# Side-chain substitutions in a minibinder for a tetratricopeptide repeat protein

The site on this tetratricopeptide repeat protein from Gammaproteobacteria poses a mixed chemical problem. Exposed hydrophobic side chains lie among acidic, basic and neutral polar groups, so a binder has to cover the nonpolar surface while accommodating the charges around it. The starting design is a helical minibinder of 93 residues. All structures and effects on binding described here are computed, and none has been measured.

Target sequence: MSAPHLVVDKQAAEQGDSSAQNELGVRYADGEDVPQNDRIAAIWLRKAAEQGNPSAHLNLGGVYERGQGVPQDYKLAYVWYSIATANGTIFGKTSQDNVAKKLTPAELAAAQTLAAQYFEKYQPKQ

Starting binder sequence: SKELKEKIEKEILKLKKEFEEKAKKIKDLDEKKKLKLKLVKEVVKVIKKHADPKDKELRWDLFMAFLRRSSAFEDVLKNPKRAEELKKIVKNL

A model of the two together, with the target as the first chain:
Amino acid sequence: MSAPHLVVDKQAAEQGDSSAQNELGVRYADGEDVPQNDRIAAIWLRKAAEQGNPSAHLNLGGVYERGQGVPQDYKLAYVWYSIATANGTIFGKTSQDNVAKKLTPAELAAAQTLAAQYFEKYQPKQ
Amino acid sequence: SKELKEKIEKEILKLKKEFEEKAKKIKDLDEKKKLKLKLVKEVVKVIKKHADPKDKELRWDLFMAFLRRSSAFEDVLKNPKRAEELKKIVKNL
């Protein structure tokens, strides 16, 4: 099949479906059925993460940790991984702890403050 | 190294595509889920084959990059028994 699931995902993603937005972001990061593009991937993953999609929190953390389509930023990686951890996402805490080791105490404190703000702001919308 | 990381990721992607093609031929949902867990085991073997066991950060990074790019991850998140199986598979990375 010439990627019928891509067509459905794009339509749903444009209509605001956060699961479709996350899947579309993953597709662009992988280059599956689309030309690989980290910048487009990050845009879709952020849209999903800001709607409270649990997979997108973990994925966006990885995007910042690796600098994929955005400048590498261990503080923002920590922030998104912290939200994934707080929502019980598997491997969120391990990812959070690993990037915490790359932060100074001052950076970690700032990231924790920002994580609390983002956690309140970016919960799933009903 | 960057070159080693890219080489390992290309091998993982090849495995993923092979297993996804197999999964398309399977009608039973439970068999598909078992195939997805088998893929995870094979990815861990590739990582262990090529990445130094002392470089746990690299091993974890390679694994999480794979997992984040997999539809199987969503299924695992919804099923506590499958999540425990996944944790056991990766315990010794």

Each mutant is made from, and compared with, the template, meaning the best design up to that point. Substitutions are always in the binder.

## 1. Phe63→Tyr and Leu77→Tyr

Binder Phe63, in helix 3, grazes target Phe91, while Leu77, in helix 4, rests against target Thr89. The double mutant ranks lower and is set aside. Tyr63 meets Phe91 more fully and Tyr77 adds target Ile90, but binder Arg69 loses its hydrogen bond to the backbone of target Ala29 and approaches the positive target Arg66. Those polar costs may outweigh the added packing.

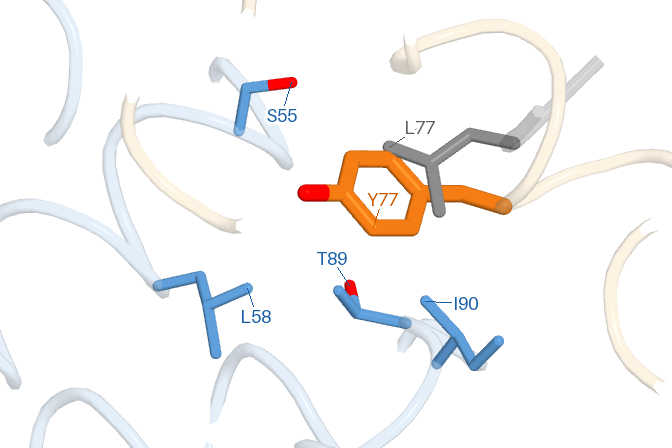
Leu77→Tyr beside target Ser55, Leu58, Thr89 and Ile90, with the old side chain gray, the new one orange and target residues blue. Each close-up shows one of several predicted models, with close polar atoms joined by dashes; a bond that most other predictions lack is treated as absent in the text.

## 2. Leu62→Tyr

Leu62, in binder helix 3, makes only marginal contact with target Arg66. With tyrosine here the design ranks far lower, and the template is kept. No reliable binding arrangement is predicted, so contacts cannot explain the result. One possibility is that the larger ring disturbs the binder's own helix packing.

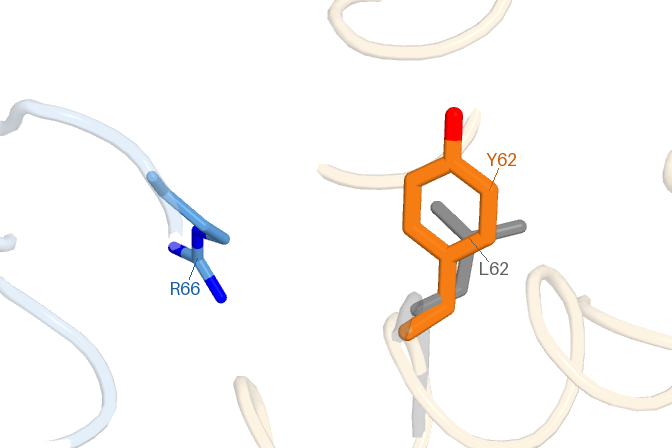
Leu62→Tyr with target Arg66.

## 3. Lys5→Arg

Binder Lys5, in helix 1, lies near target Arg66, which is also positive. The mutant ranks lower and is dropped. Arginine preserves the likely repulsion. Farther away, binder Phe73 leaves target Leu58, and binder Glu74 trades its hydrogen bond with target Ser55 for bonds with Ser19 and Asn53. How so conservative a substitution causes this is unclear.

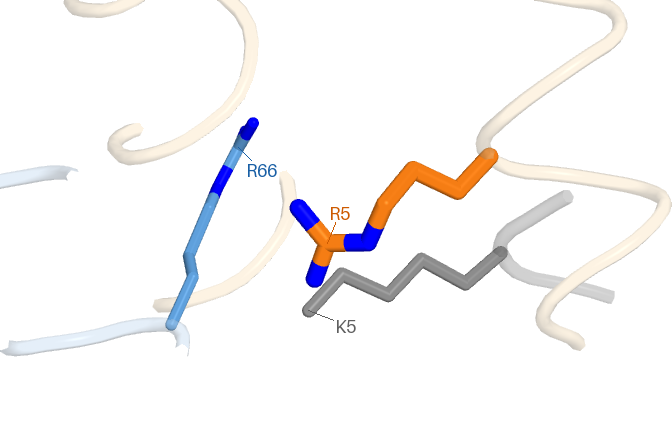
Lys5→Arg near target Arg66.

## 4. Ala65→Val and Leu77→Ala

Binder Ala65, in helix 3, sits against target Arg66, and Leu77 against target Thr89. The ranking is essentially unchanged, so the template stays. Val65 only brushes Arg66, Ala77 contacts target Ile90, and binder Arg69 again loses its backbone hydrogen bond. Leucine seems dispensable at position 77, although the two substitutions could be offsetting each other.

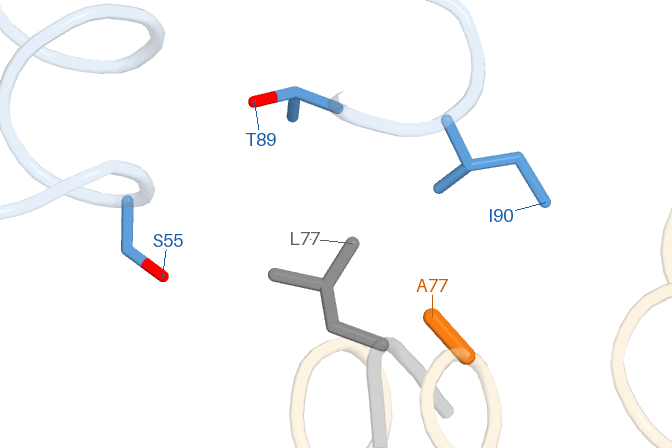
Leu77→Ala with target Ser55, Thr89 and Ile90.

## 5. Arg69→Lys and Val90→Ile

Arg69, in binder helix 3, lies against target Ala29 and hydrogen-bonds to its backbone. Val90, in binder helix 5, touches target Phe91. This pair ranks far lower and is discarded. The modelled complex is too uncertain to assign contacts. Lysine lacks arginine's broad hydrogen-bonding head, and isoleucine adds bulk beside Phe91, so either could be responsible.

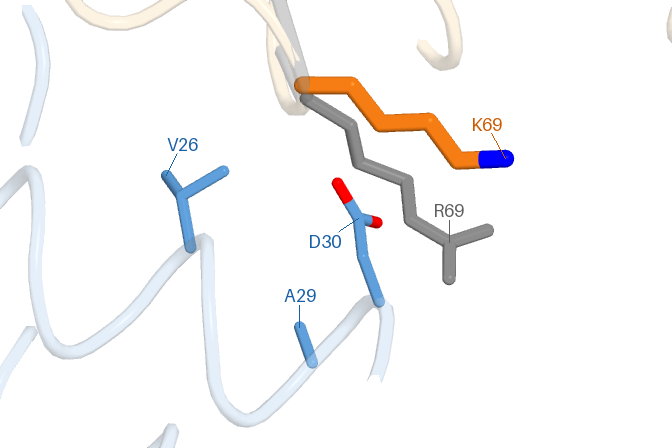
Arg69→Lys with target Val26, Ala29 and Asp30.

## 6. Leu62→Phe and Arg68→Tyr

Binder Leu62 skims target Arg66. Arg68, also in helix 3, lies across target Asn59 and Gly62, with its charge near that same arginine. The mutant ranks lower, leaving the template in place.

The binder settles in a different position. Phe62 has no lasting target partner, while Tyr68 contacts target Ser55, Leu58 and Thr89 and hydrogen-bonds to the Ile90 backbone. Binder Glu9 and Lys16 lose their salt bridges to target Arg66 and Asp30, respectively. The displacement may cost more than the new contacts return, and either ring could cause it.

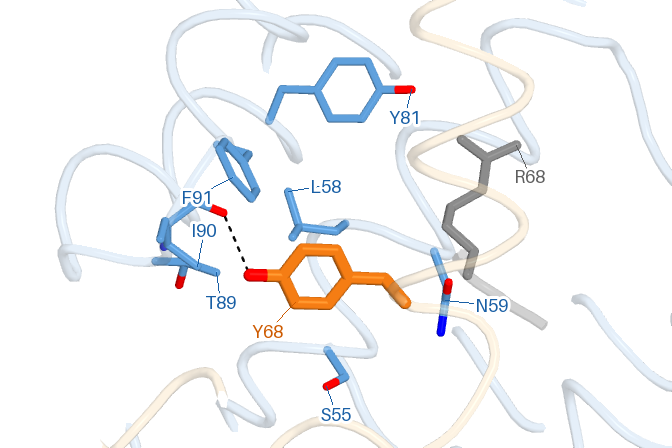
Arg68→Tyr among target Ser55, Leu58, Asn59, Tyr81, Thr89, Ile90 and Phe91.

## 7. Arg68→Gln

Binder Arg68, lying over target Asn59 and Gly62 and near target Arg66, is now replaced alone. The mutant ranks far higher and becomes the template.

Gln68 keeps contact with Asn59 and hydrogen-bonds to target Arg66, Tyr81 and the Leu58 backbone. An amide can both donate and accept hydrogen bonds, so it plausibly turns a repulsive neighbor into a partner without the bulk of a ring. Elsewhere, binder Trp60, Ser71 and the Ala72 backbone gain hydrogen bonds to target Ser95, Glu32 and Glu23, respectively. Binder Lys5 and Glu9 both disengage from Arg66, and Phe73 leaves Leu58.

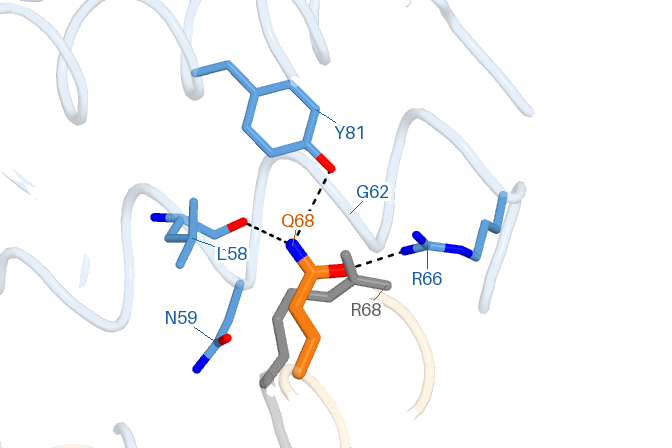
Arg68→Gln with target Leu58, Asn59, Gly62, Arg66 and Tyr81.

## 8. His50→Asn

His50, in binder helix 2, has no persistent contact with the target. The mutant ranks level with the template and is not adopted. Asn50 also stays clear of the target, as expected for a position outside the interface.

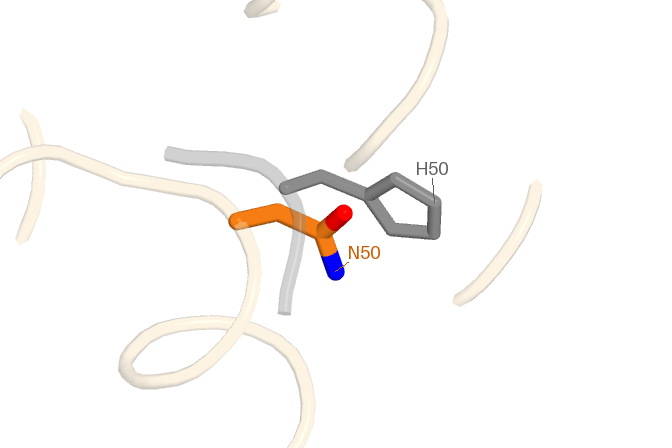
His50→Asn, with no target residue near enough to be drawn.

## 9. Trp60→Asp and Asp61→Glu

In binder helix 3, Trp60 covers target Phe91 and Thr94 and hydrogen-bonds to Ser95. Binder Asp61 sits near the acidic target Glu65 and holds target Arg66 through a salt bridge and a backbone hydrogen bond. Replacing both gives a mutant that ranks far lower and is rejected.

Asp60 retains Thr94 and bonds to target Asn98 but gives up Phe91 and Ser95. Glu61 loses its hold on the target despite keeping its charge. Both the missing aromatic surface and the broken salt bridge are plausible causes.

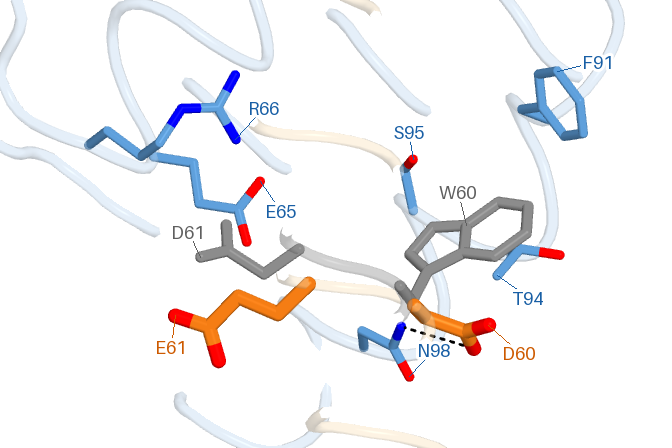
Trp60→Asp and Asp61→Glu with target Glu65, Arg66, Phe91, Thr94, Ser95 and Asn98.

## 10. Trp60→Lys and Leu67→Val

Binder Trp60 and Leu67, both in helix 3, share target Phe91, with the tryptophan also reaching Thr94 and Ser95. The result ranks far lower, and the template stands. Lys60 keeps only Thr94, the shorter Val67 falls out of contact, and binder Gln68 loses its bond to the target Leu58 backbone. Binder Phe73 moves onto Phe91 but apparently cannot make up for the lost cover. Both charged replacements of Trp60 accompany large drops, though neither is tested alone.

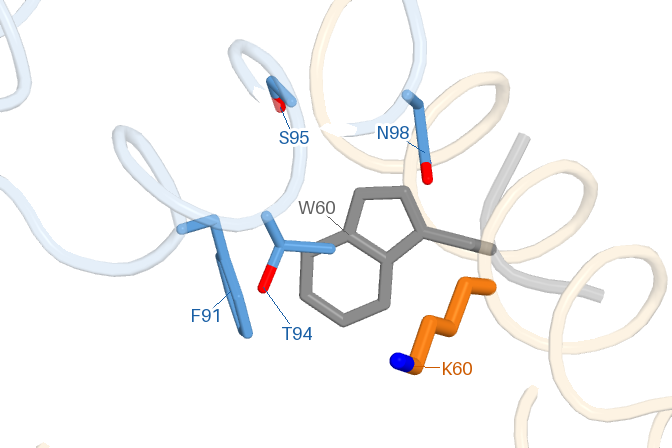
Trp60→Lys with target Phe91, Thr94, Ser95 and Asn98.

## 11. Glu20→Arg and Ser70→Thr

Binder Glu20, in helix 1, faces the similarly charged target Asp30 and Glu32. Ser70, in the binder loop after helix 3, lightly touches target Val26. This mutant ranks higher, and both substitutions enter the template. Arg20 forms a salt bridge with Asp30 and lies against Glu32, whereas Thr70 remains peripheral. Charge reversal beside an acidic patch is the likelier explanation, but a contribution from threonine cannot be excluded.

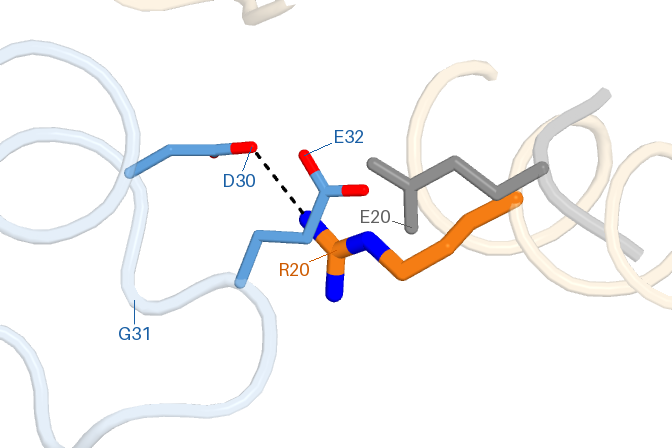
Glu20→Arg with target Asp30, Gly31 and Glu32.

## 12. Glu57→Leu

In the current template, Glu57 of binder helix 3 forms a salt bridge with target Lys101. The ranking holds about steady, and glutamate is retained. Leu57 leans on target Asn98, while binder Gln68 loses its bond to target Tyr81. Either the salt bridge contributes little or the new packing roughly compensates.

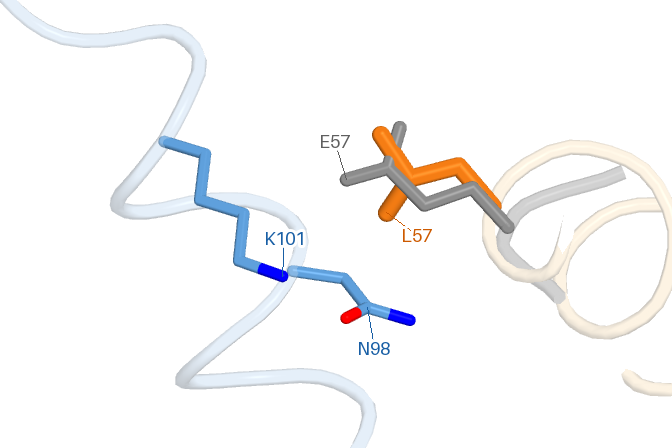
Glu57→Leu with target Asn98 and Lys101.

## 13. Ala72→Gly and Leu77→Met

Ala72, in the binder loop before helix 4, hydrogen-bonds through its backbone to target Glu23. Binder Leu77 now touches target Ile90. Ranking higher, the double mutant takes over as the template. Gly72 keeps the backbone bond, which needs no side chain, and Met77 reaches both Ile90 and target Phe91. Flexible methionine may fit this hydrophobic pair better, or glycine may relax the loop; the two effects are not separated.

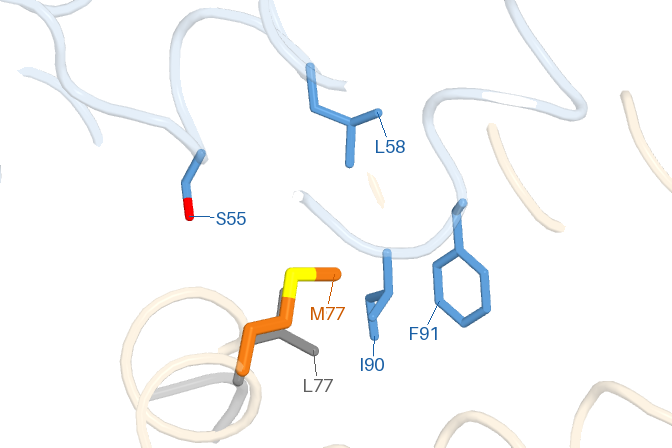
Leu77→Met with target Ser55, Leu58, Ile90 and Phe91.

## 14. Arg69→Ile and Val90→Thr

Binder Arg69 now supplements its contacts to target Ala29 with a salt bridge to target Asp38, and binder Val90 still meets target Phe91. The mutant ranks far lower and goes no further.

The binder is repositioned, placing Ile69 against target Leu58, Asn59 and Phe91. Thr90 disengages, and binder Gln68 loses its bonds to target Tyr81 and the Leu58 backbone. Arg69 may help fix the binder's orientation, although a polar threonine would also suit Phe91 poorly.

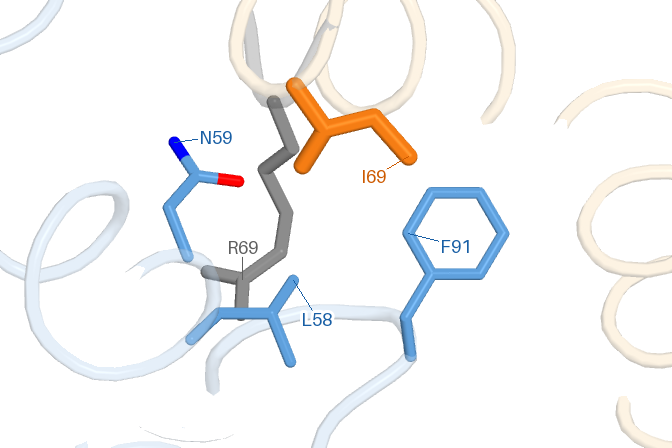
Arg69→Ile with target Leu58, Asn59 and Phe91, with the old binder superimposed on the new pose.

## 15. Lys16→Arg and Val90→Trp

Lys16, in binder helix 1, forms a salt bridge with target Asp30, and binder Val90 borders target Phe91. Together the substitutions rank lower, so neither is kept. Arg16 and Trp90 preserve those partners, but binder Trp60 now touches target Ser95 without hydrogen-bonding to it. The large new ring may crowd the cluster around Phe91, though the contacts offer only a weak explanation.

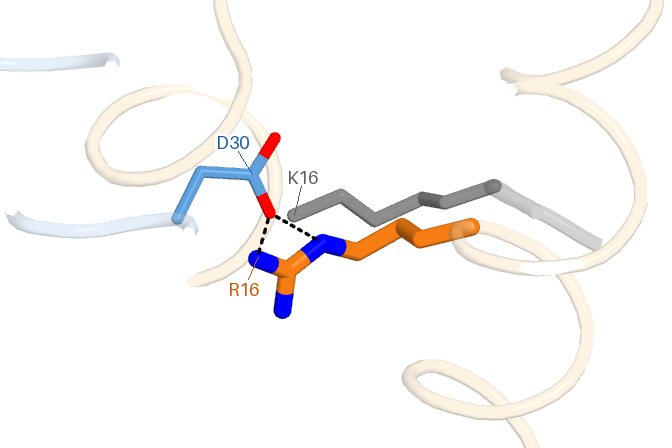
Lys16→Arg with target Asp30.

## 16. Arg20→Gln

Binder Arg20 pairs with target Asp30 and rests against target Glu32. The glutamine mutant ranks about equally, and arginine stays. Gln20 hydrogen-bonds to Asp30 in place of the salt bridge. This suggests that any benefit at position 20 comes more from removing the original negative charge than from adding a positive one.

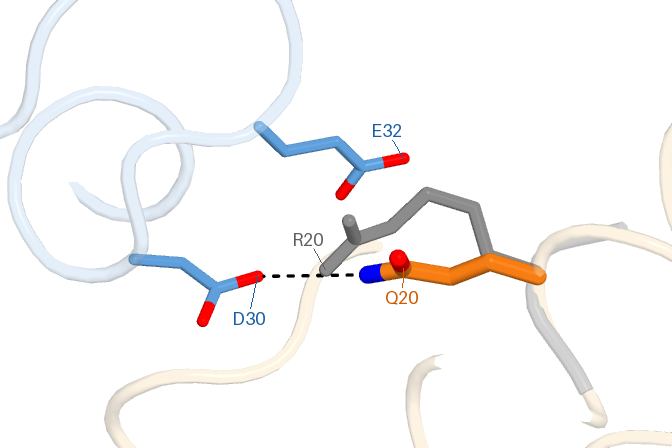
Arg20→Gln with target Asp30 and Glu32.

## The final design

The best design is mutant 13, which carries Glu20→Arg, Arg68→Gln, Ser70→Thr, Ala72→Gly and Leu77→Met. It ranks far higher than the starting design, and its interface is predicted with confidence.

Final binder sequence: SKELKEKIEKEILKLKKEFREKAKKIKDLDEKKKLKLKLVKEVVKVIKKHADPKDKELRWDLFMAFLQRTSGFEDVMKNPKRAEELKKIVKNL

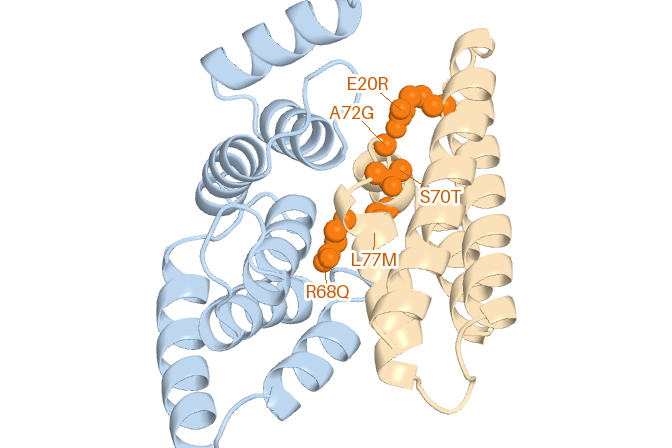
The whole final complex, with the target pale blue, the binder pale orange and side chains that differ from the start as orange spheres.

## What the predictions favor

The predictions favor hydrophobic cover for target Phe91, supplied by binder Trp60, Phe63, Met64, Leu67, Met77, Leu86 and Val90, with Met77 and Leu86 also meeting target Ile90. Beside this cluster, the clearest single gain comes from a neutral amide at binder position 68, which hydrogen-bonds to target Arg66, Tyr81 and the Leu58 backbone.

Around that core, the favored side chains complement the target's polar groups. Binder Asp61 pairs with target Arg66, and binder Arg69 holds target Asp38 and the Ala29 backbone. Binder Lys16 and a basic or neutral polar residue at position 20 face target Asp30. Binder Ser71, the Gly72 backbone and Glu74 add hydrogen bonds to target Glu32, Glu23 and Ser19, respectively. Positions 50 and 57 appear tolerant.

The predictions argue against a positive charge at binder position 68, an aromatic ring at 62 and probably an acid at 20. They also discourage replacing Trp60, Asp61, Leu67, Arg69 or Val90, although that evidence comes entirely from paired substitutions.